# A nanobody interface on a Pedobacter T9SS type A sorting domain-containing protein

Target sequence: MPEIKANIQPYKPSYMSIGGSGMFNTYSTIPKSATTANGKDKLLSIVKIYPNPVEDQLNIILSIGKDGTQTTIKIIDLLGNEVVTLANERLNAGEQTKSFTIPSRLNAGIYFLRVVAGSESQVKRISVL

Starting nanobody (VHH) sequence: QWQLVESGGGLVQAGGSLRLSCTASGFISGIYLTGWYRQTAGNEREWVASIFDDDAATYADSVKGRFTISRDNAKNTVYLQMNSLKPEDTAVYYCAARGLGSHYSSWGQGTPVTVSS

Modelled complex:
Amino acid sequence: MPEIKANIQPYKPSYMSIGGSGMFNTYSTIPKSATTANGKDKLLSIVKIYPNPVEDQLNIILSIGKDGTQTTIKIIDLLGNEVVTLANERLNAGEQTKSFTIPSRLNAGIYFLRVVAGSESQVKRISVL
Amino acid sequence: QWQLVESGGGLVQAGGSLRLSCTASGFISGIYLTGWYRQTAGNEREWVASIFDDDAATYADSVKGRFTISRDNAKNTVYLQMNSLKPEDTAVYYCAARGLGSHYSSWGQGTPVTVSS
Repeated sequence: MPEIKANIQPYKPSYMSIGGSGMFNTYSTIPKSATTANGKDKLLSIVKIYPNPVEDQLNIILSIGKDGTQTTIKIIDLLGNEVVTLANERLNAGEQTKSFTIPSRLNAGIYFLRVVAGSESQVKRISVL
Repeated sequence: QWQLVESGGGLVQAGGSLRLSCTASGFISGIYLTGWYRQTAGNEREWVASIFDDDAATYADSVKGRFTISRDNAKNTVYLQMNSLKPEDTAVYYCAARGLGSHYSSWGQGTPVTVSS
């Protein structure tokens, strides 16, 4: 058990913020910023996440840019542990709503929702009640 | 074993700015996630901001819009730019990181920040 976990207090964010930049550390993959810089080749947008805070049912609206895009959706704690894999599947192009049950074993607190689609990723902060 | 060293703290008047640095030393193949935390005497450490290895970042509500976390991979350094400082930001600031191989840094000594009214 990581000792850092004891320093994390439950926190209820008032609103979602879009963290991160379009600059990915892509050493193991083709640099995505070069691929998406001037085109409409955006593979991933997180359109909405609700409710936040969430008790048991989380809804995620995603926009995927290409058919057959390998997509993972994970919940990550503040220490960087990947605590839940919500999805690991190929998604087709378009806007999609995904609904998930948050496992009751997750303690209340702040988590990251990280979506990786192809070589693109986005992260959003969520609060679990 | 690898370590993080915090620096850049000091005394500043309210409304001022400071930039904190968190520099990794020792053997590490890469850093997945770095977080800044702060602590006042008698309290648990409070999460402030975090940044992933793709620059995705997020912030505690109490600092959003005032603090910015960023990375310089060439220097193995993560920064916390703190603007519009308030007396309530007075604390010892710590960074902690998780490496790509699931290795956590140990807590360092921290860097104290004092914001006078």

The site on this Pedobacter protein had two adjoining parts. One was a strand surface, where the hydrophobic target residues I76, I110, F112 and V123 lay alongside R114, S121 and R125. The other was a target loop running from D77 to E82. In the starting model, the binder's CDR2 and nearby framework covered the strands, CDR3 met the loop, and CDR1 reached both.

All structures and binding outcomes here were computed, and none was measured. Residues are numbered sequentially along each chain, without an antibody numbering scheme. Each variant was built on and compared with the template, meaning the best design up to that point.

## CDR1 and CDR2 around target F112 and R114

The Y32W/D55E variant was predicted to lose much of its affinity. In the template, binder Y32 rested on target G80 and hydrogen-bonded to target R114, while binder D55 had no consistent partner. The variant could not be placed reliably on the target. A bulkier ring lacking the tyrosine hydroxyl may have fitted poorly, but the effects of the two changes could not be separated.

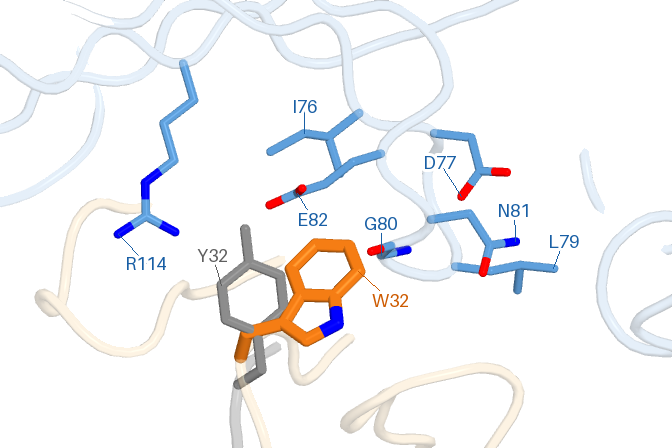
Y32W laid onto the template's pose, with the old side chain gray, the new one orange, and target residues including G80 and R114 blue. Each close-up shows one of several predicted models, with close polar atoms joined by dashes; the text goes by what most predictions agree on, which may be fewer bonds.

For D54L, binding was computed to be weaker. Binder D54 had formed a salt bridge with target R114 and a hydrogen bond with target S121. Leucine, whose side chain can do neither, simply leaned against S121, and the binder shifted so that its L33 left target F112. Nonpolar contact was apparently a poor substitute at this polar spot.

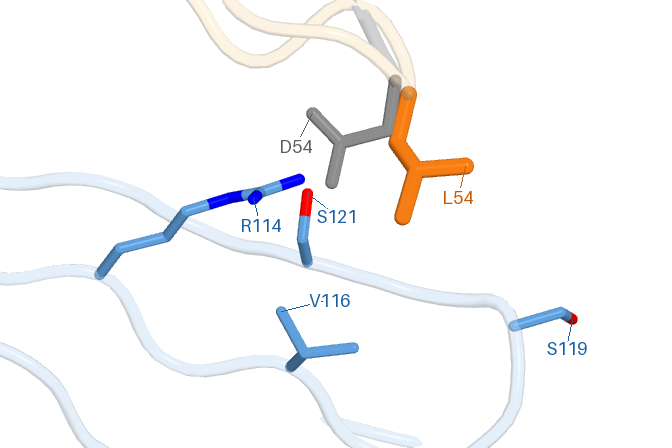
D54L near target R114 and S121, with the template laid onto the new pose.

In terms of predicted binding, T58Y left the binder about on par with the template. Tyrosine kept the threonine's contact with target F112, reached target K124 and R125, and hydrogen-bonded to the target backbone at V123. As the binder moved, other contacts formed, but its Y32, L33 and W47 lost their links to target R114, F112 and I110, respectively. Gains and losses may have cancelled, and T58 was retained.

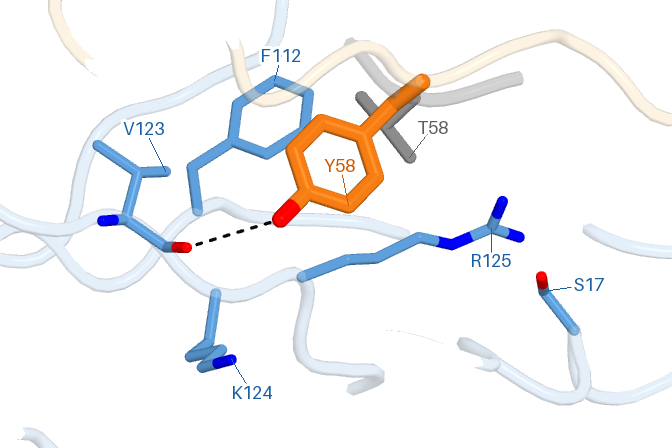
T58Y beside target F112, V123, K124 and R125.

Once D54E was made, the modelled interaction was undermined. Glutamate kept the negative charge and the hydrogen bond to target S121, yet the salt bridge with target R114 disappeared. Binder Y32 also lost its bond to that arginine, and binder L33 left target F112. Together with D54L, this suggested that the position needed both the charge and the short reach of aspartate.

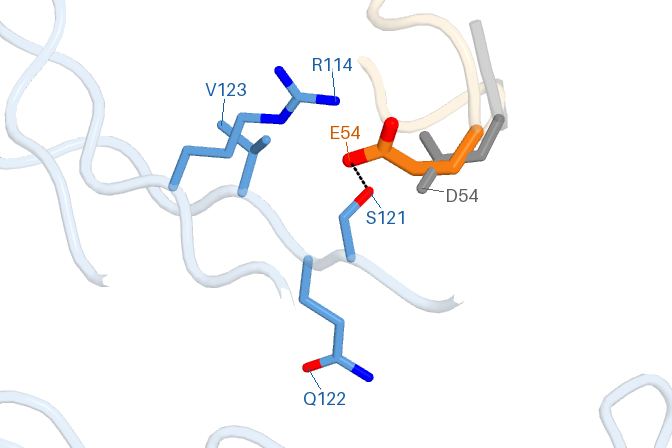
D54E near target R114, S121 and V123, with the template laid onto the new pose.

Predicted affinity for the Y32V/R98E variant went down sharply. Both original residues had lain against target G80, with Y32 also bonding to target R114 and R98 to the G80 backbone. No dependable pose emerged. Removing a ring and reversing a charge probably loosened the hold on the target loop, though the share of each change was unknown.

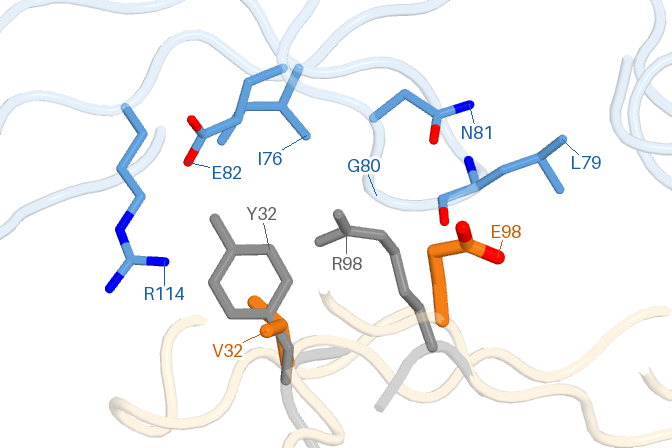
Y32V and R98E laid onto the template's pose, near target G80, N81, E82 and R114.

With F52Y, the binder was expected to bind far less readily. Binder F52 had sat among target I76, F112, R114 and V123, and the tyrosine variant had no convincing placement. The only addition was a hydroxyl, which may have crowded this largely hydrophobic patch or been buried without a hydrogen-bonding partner.

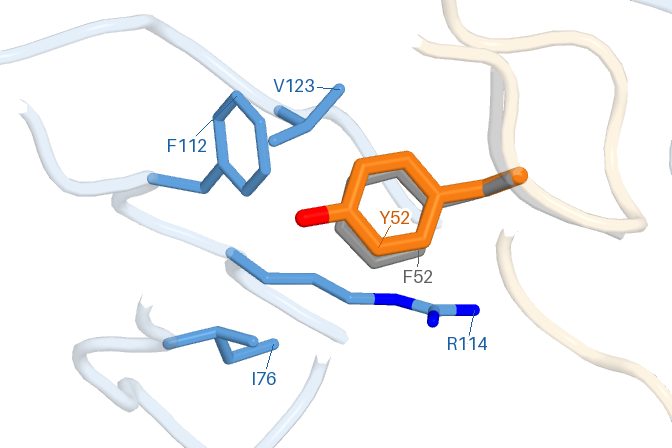
F52Y laid onto the template's pose, among target I76, F112, R114 and V123.

## CDR3 and the hydrophobic strand patch

The L100P variant was predicted to gain affinity. Neither residue made a lasting contact with the target, but the pose adjusted and binder R98 gained a hydrogen bond to the backbone of target L79. Proline restricts backbone motion, so it may have helped indirectly by holding CDR3 in a suitable shape. L100P was carried forward in the template.

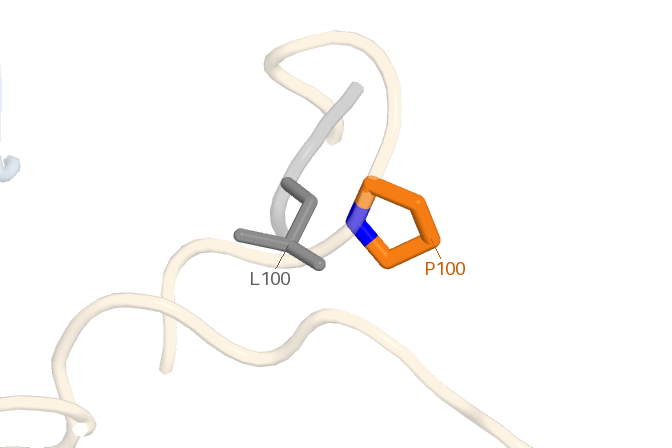
L100P with the previous template laid onto the new pose and no target residue near enough to draw.

Much weaker binding was computed for R98L. In the new template, binder R98 lay along target G80 and N81, hydrogen-bonding to N81 and to the backbone of target L79. The leucine variant yielded no trustworthy complex. A short hydrocarbon side chain cannot donate hydrogen bonds, which plausibly made it a poor match for the loop's polar groups.

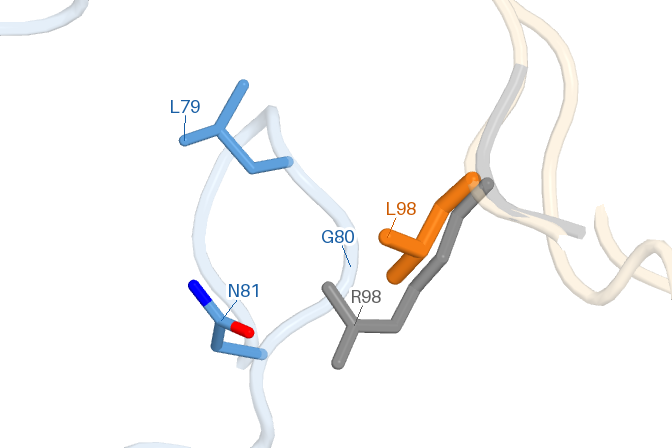
R98L laid onto the template's pose, beside target L79, G80 and N81.

A97I made the binder inferior to the template in modelled binding. Neither alanine nor isoleucine consistently touched the target, although the pose moved and binder R98 came to rest on target L79. The contacts did not explain the decline.

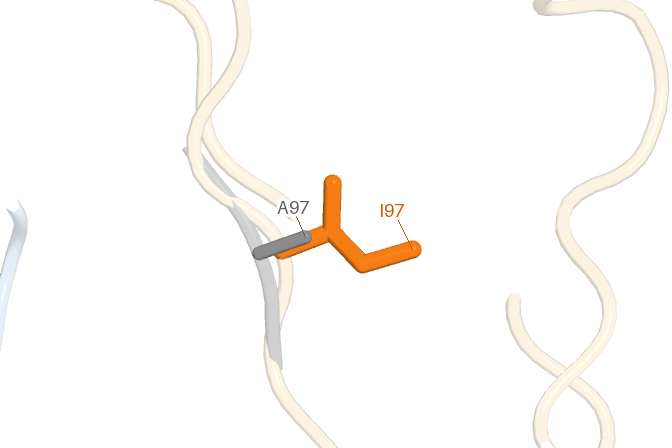
A97I with the template laid onto the new pose and no target residue within drawing range.

With F52R in place, the predicted interaction was severely undermined. The ring that had contacted target I76, F112, R114 and V123 was gone, and no reliable pose replaced the old one. Arginine would bring a positive charge into a greasy patch beside target R114. As with tyrosine, added polarity or length seemed poorly tolerated.

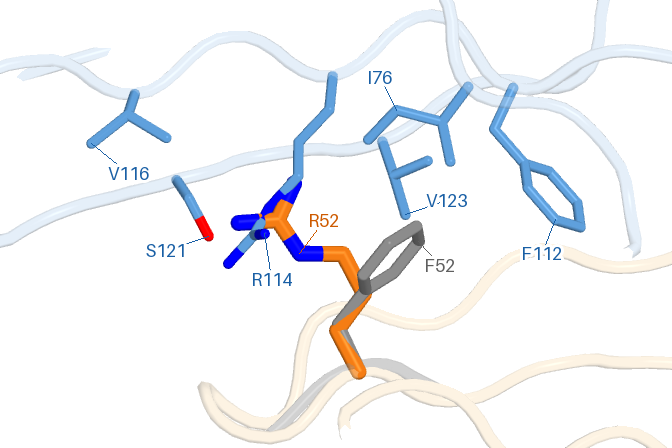
F52R laid onto the template's pose, near target I76, F112, R114 and V123.

Predicted affinity for A96N stayed about the same. Binder A96 had no regular target contact, and asparagine only grazed target I4 in a shifted pose. So marginal a contact presumably offered little, and the change was not kept.

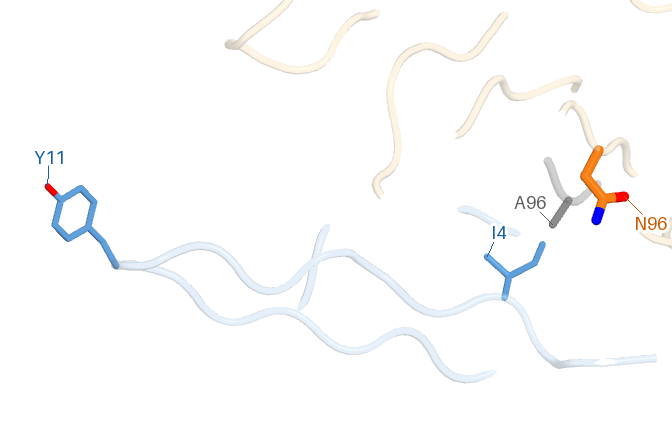
A96N with target I4 and Y11.

## The CDR2 margins and the target loop

Given Y59W, the binder was expected to bind the target more readily. Binder Y59 had made no stable contact, whereas tryptophan just brushed target R125 as the pose shifted. An indole can pair favorably with arginine, but this touch was too light to explain the gain with any certainty. Y59W joined L100P in the template.

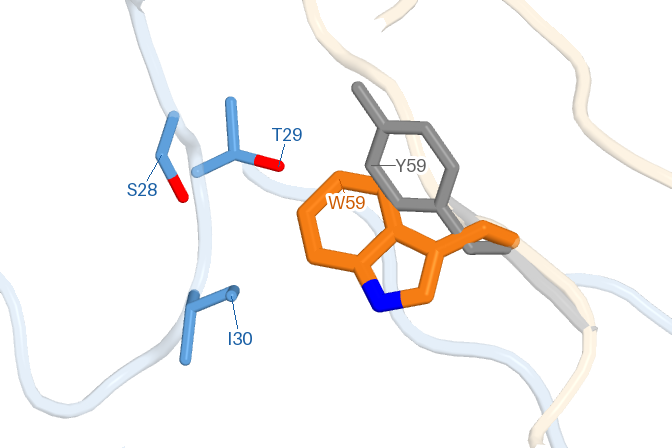
Y59W near target S28, T29 and I30, with the previous template laid onto the new pose.

The Y104G variant suffered a large loss of predicted affinity. Binder Y104 had pressed against target L79 and hydrogen-bonded to its backbone. Glycine kept neither contact, and the binder shifted. Removing the side chain probably left the target leucine less covered and may also have made CDR3 more flexible.

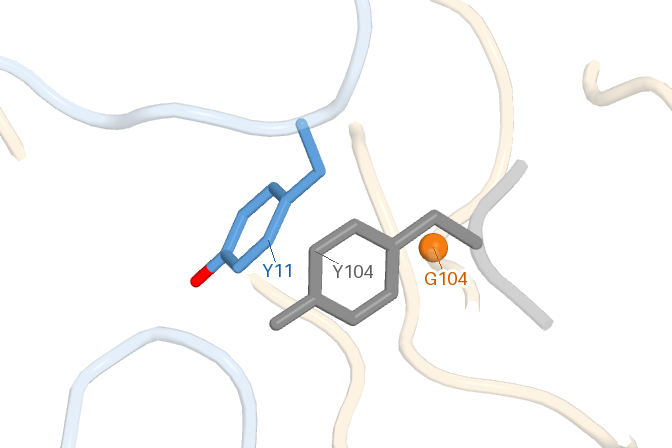
Y104G near target Y11, with the template laid onto the new pose.

The computed result for D53Q/R98W was weaker binding. Glutamine gave up the salt bridge from binder D53 to target R114 and found no regular partner. Tryptophan lay against target L79 but lacked the arginine's hydrogen bonds to that residue's backbone and to target N81. The decline was consistent with the other replacements of R98, although this pair isolated neither change.

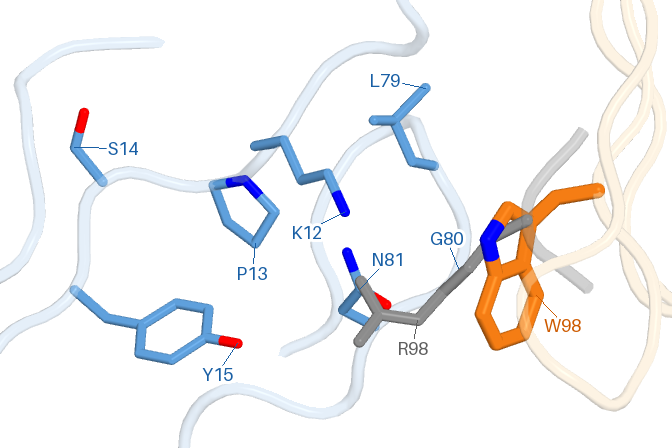
R98W with target residues including Y15, L79, G80 and N81.

In predicted binding, D53S/D55G made the binder superior to the template. Binder D53 had been salt-bridged to target R114, and binder D55 had skimmed target S21 and G22. Neither new residue held a target contact, and binder Y32 lost its bond to R114 as the pose moved. These losses did not explain the gain. Smaller, neutral residues may have eased the CDR2 turn or reduced repulsion around binder D54. Both changes entered the template, their separate effects unknown.

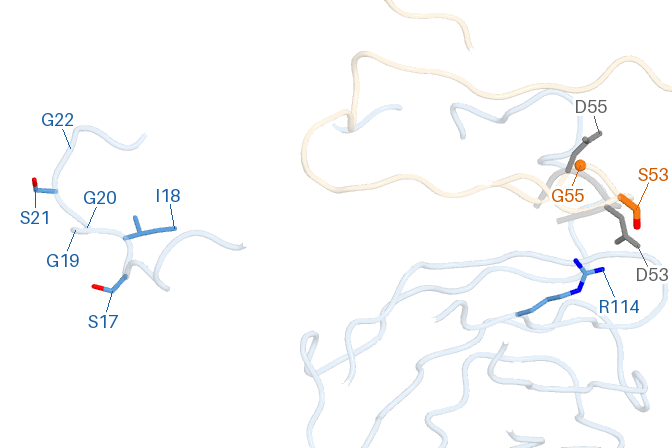
D53S and D55G near target R114 and the target stretch from S17 to G22.

## Contacts with target F112 and L79

When F52Y was made on this template, the modelled interaction was greatly weakened. Binder F52 had still been nestled among target I76, F112, R114 and V123, and tyrosine again gave no credible pose. The apparent intolerance of the hydroxyl thus persisted after neighboring CDR2 residues had changed.

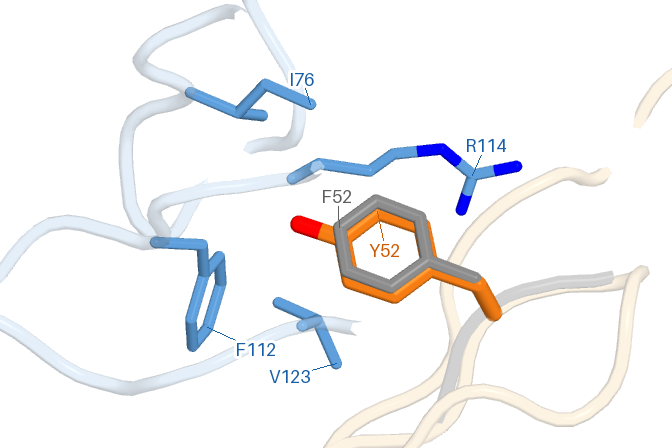
F52Y laid onto the updated template's pose, among target I76, F112, R114 and V123.

Predicted affinity for S50F fell steeply. Binder S50 had touched target F112, and phenylalanine reached both that residue and target L78. In the shifted pose, binder Y32 gained contact with target E82, but binder L33 and F52 both left F112, and binder W47 left target I110. The large ring seemed to act as a wedge, displacing residues that had already fitted well.

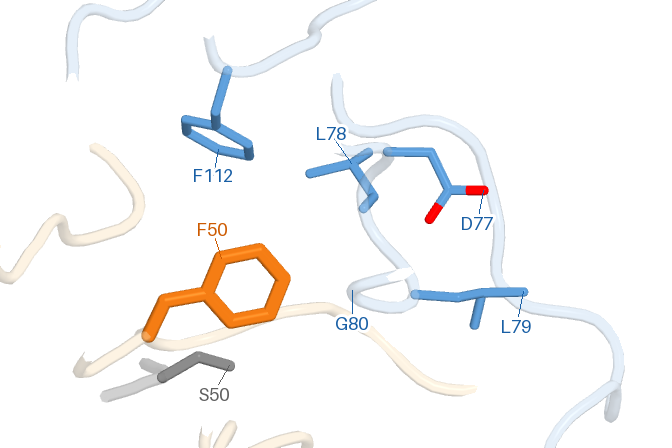
S50F beside target F112 and target loop residues D77 to G80.

Carrying Y104H, the binder was expected to bind much as before. Binder Y104 had contacted target M1 and L79 in this template, and histidine kept only L79 after a shift in pose. Set against Y104G, this suggested that a ring covering the leucine mattered more than the tyrosine hydroxyl. The template kept Y104.

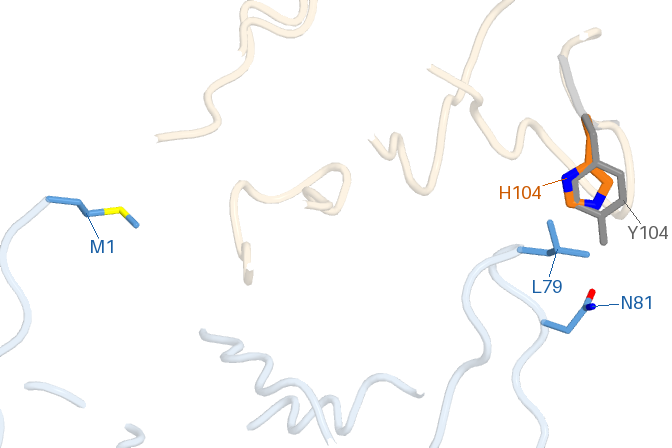
Y104H with target M1, L79 and N81.

## The whole interface

The best design overall combined D53S, D55G, Y59W and L100P. Its predicted binding was far better than that of the start, and its interface was modelled with confidence.

Final nanobody sequence: QWQLVESGGGLVQAGGSLRLSCTASGFISGIYLTGWYRQTAGNEREWVASIFSDGAATWADSVKGRFTISRDNAKNTVYLQMNSLKPEDTAVYYCAARGPGSHYSSWGQGTPVTVSS

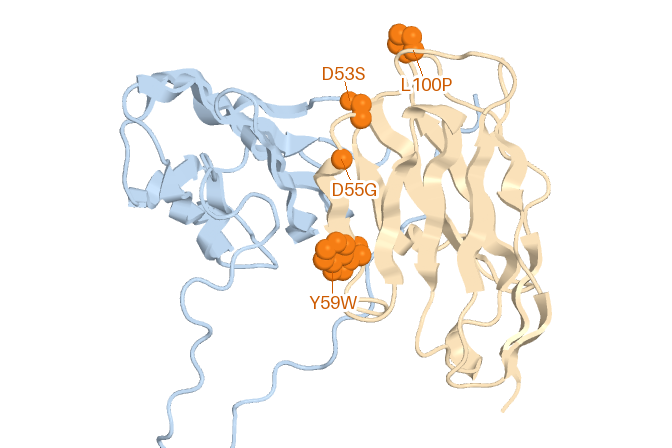
The final complex, with the target pale blue, the binder pale orange, and the changes D53S, D55G, Y59W and L100P as orange spheres.

On the strands, the predictions favored phenylalanine at binder position 52, set among target I76, F112, R114 and V123. They also favored a small residue at position 50, which left room for binder L33, W47 and F52 around target F112. Aspartate was preferred at binder position 54, where it engaged target R114 and S121 together. Binder D61 paired with target R125, but like L33 and W47 it was never varied.

At the target loop, the predictions favored arginine at binder position 98 for hydrogen bonding, and a ring at position 104, either tyrosine or histidine, against target L79. Binder Y32 met target G80 and E82 in the final model, though it was only ever changed alongside another residue.

The predicted gains came from positions that ended with little or no target contact: proline at 100, tryptophan at 59, and serine with glycine at 53 and 55. The changes to avoid in the binder, by the same predictions, were polar or charged groups at 52, bulk at 50 or 97, a longer or nonpolar side chain at 54, replacement of the arginine at 98, and removal of the ring at 104.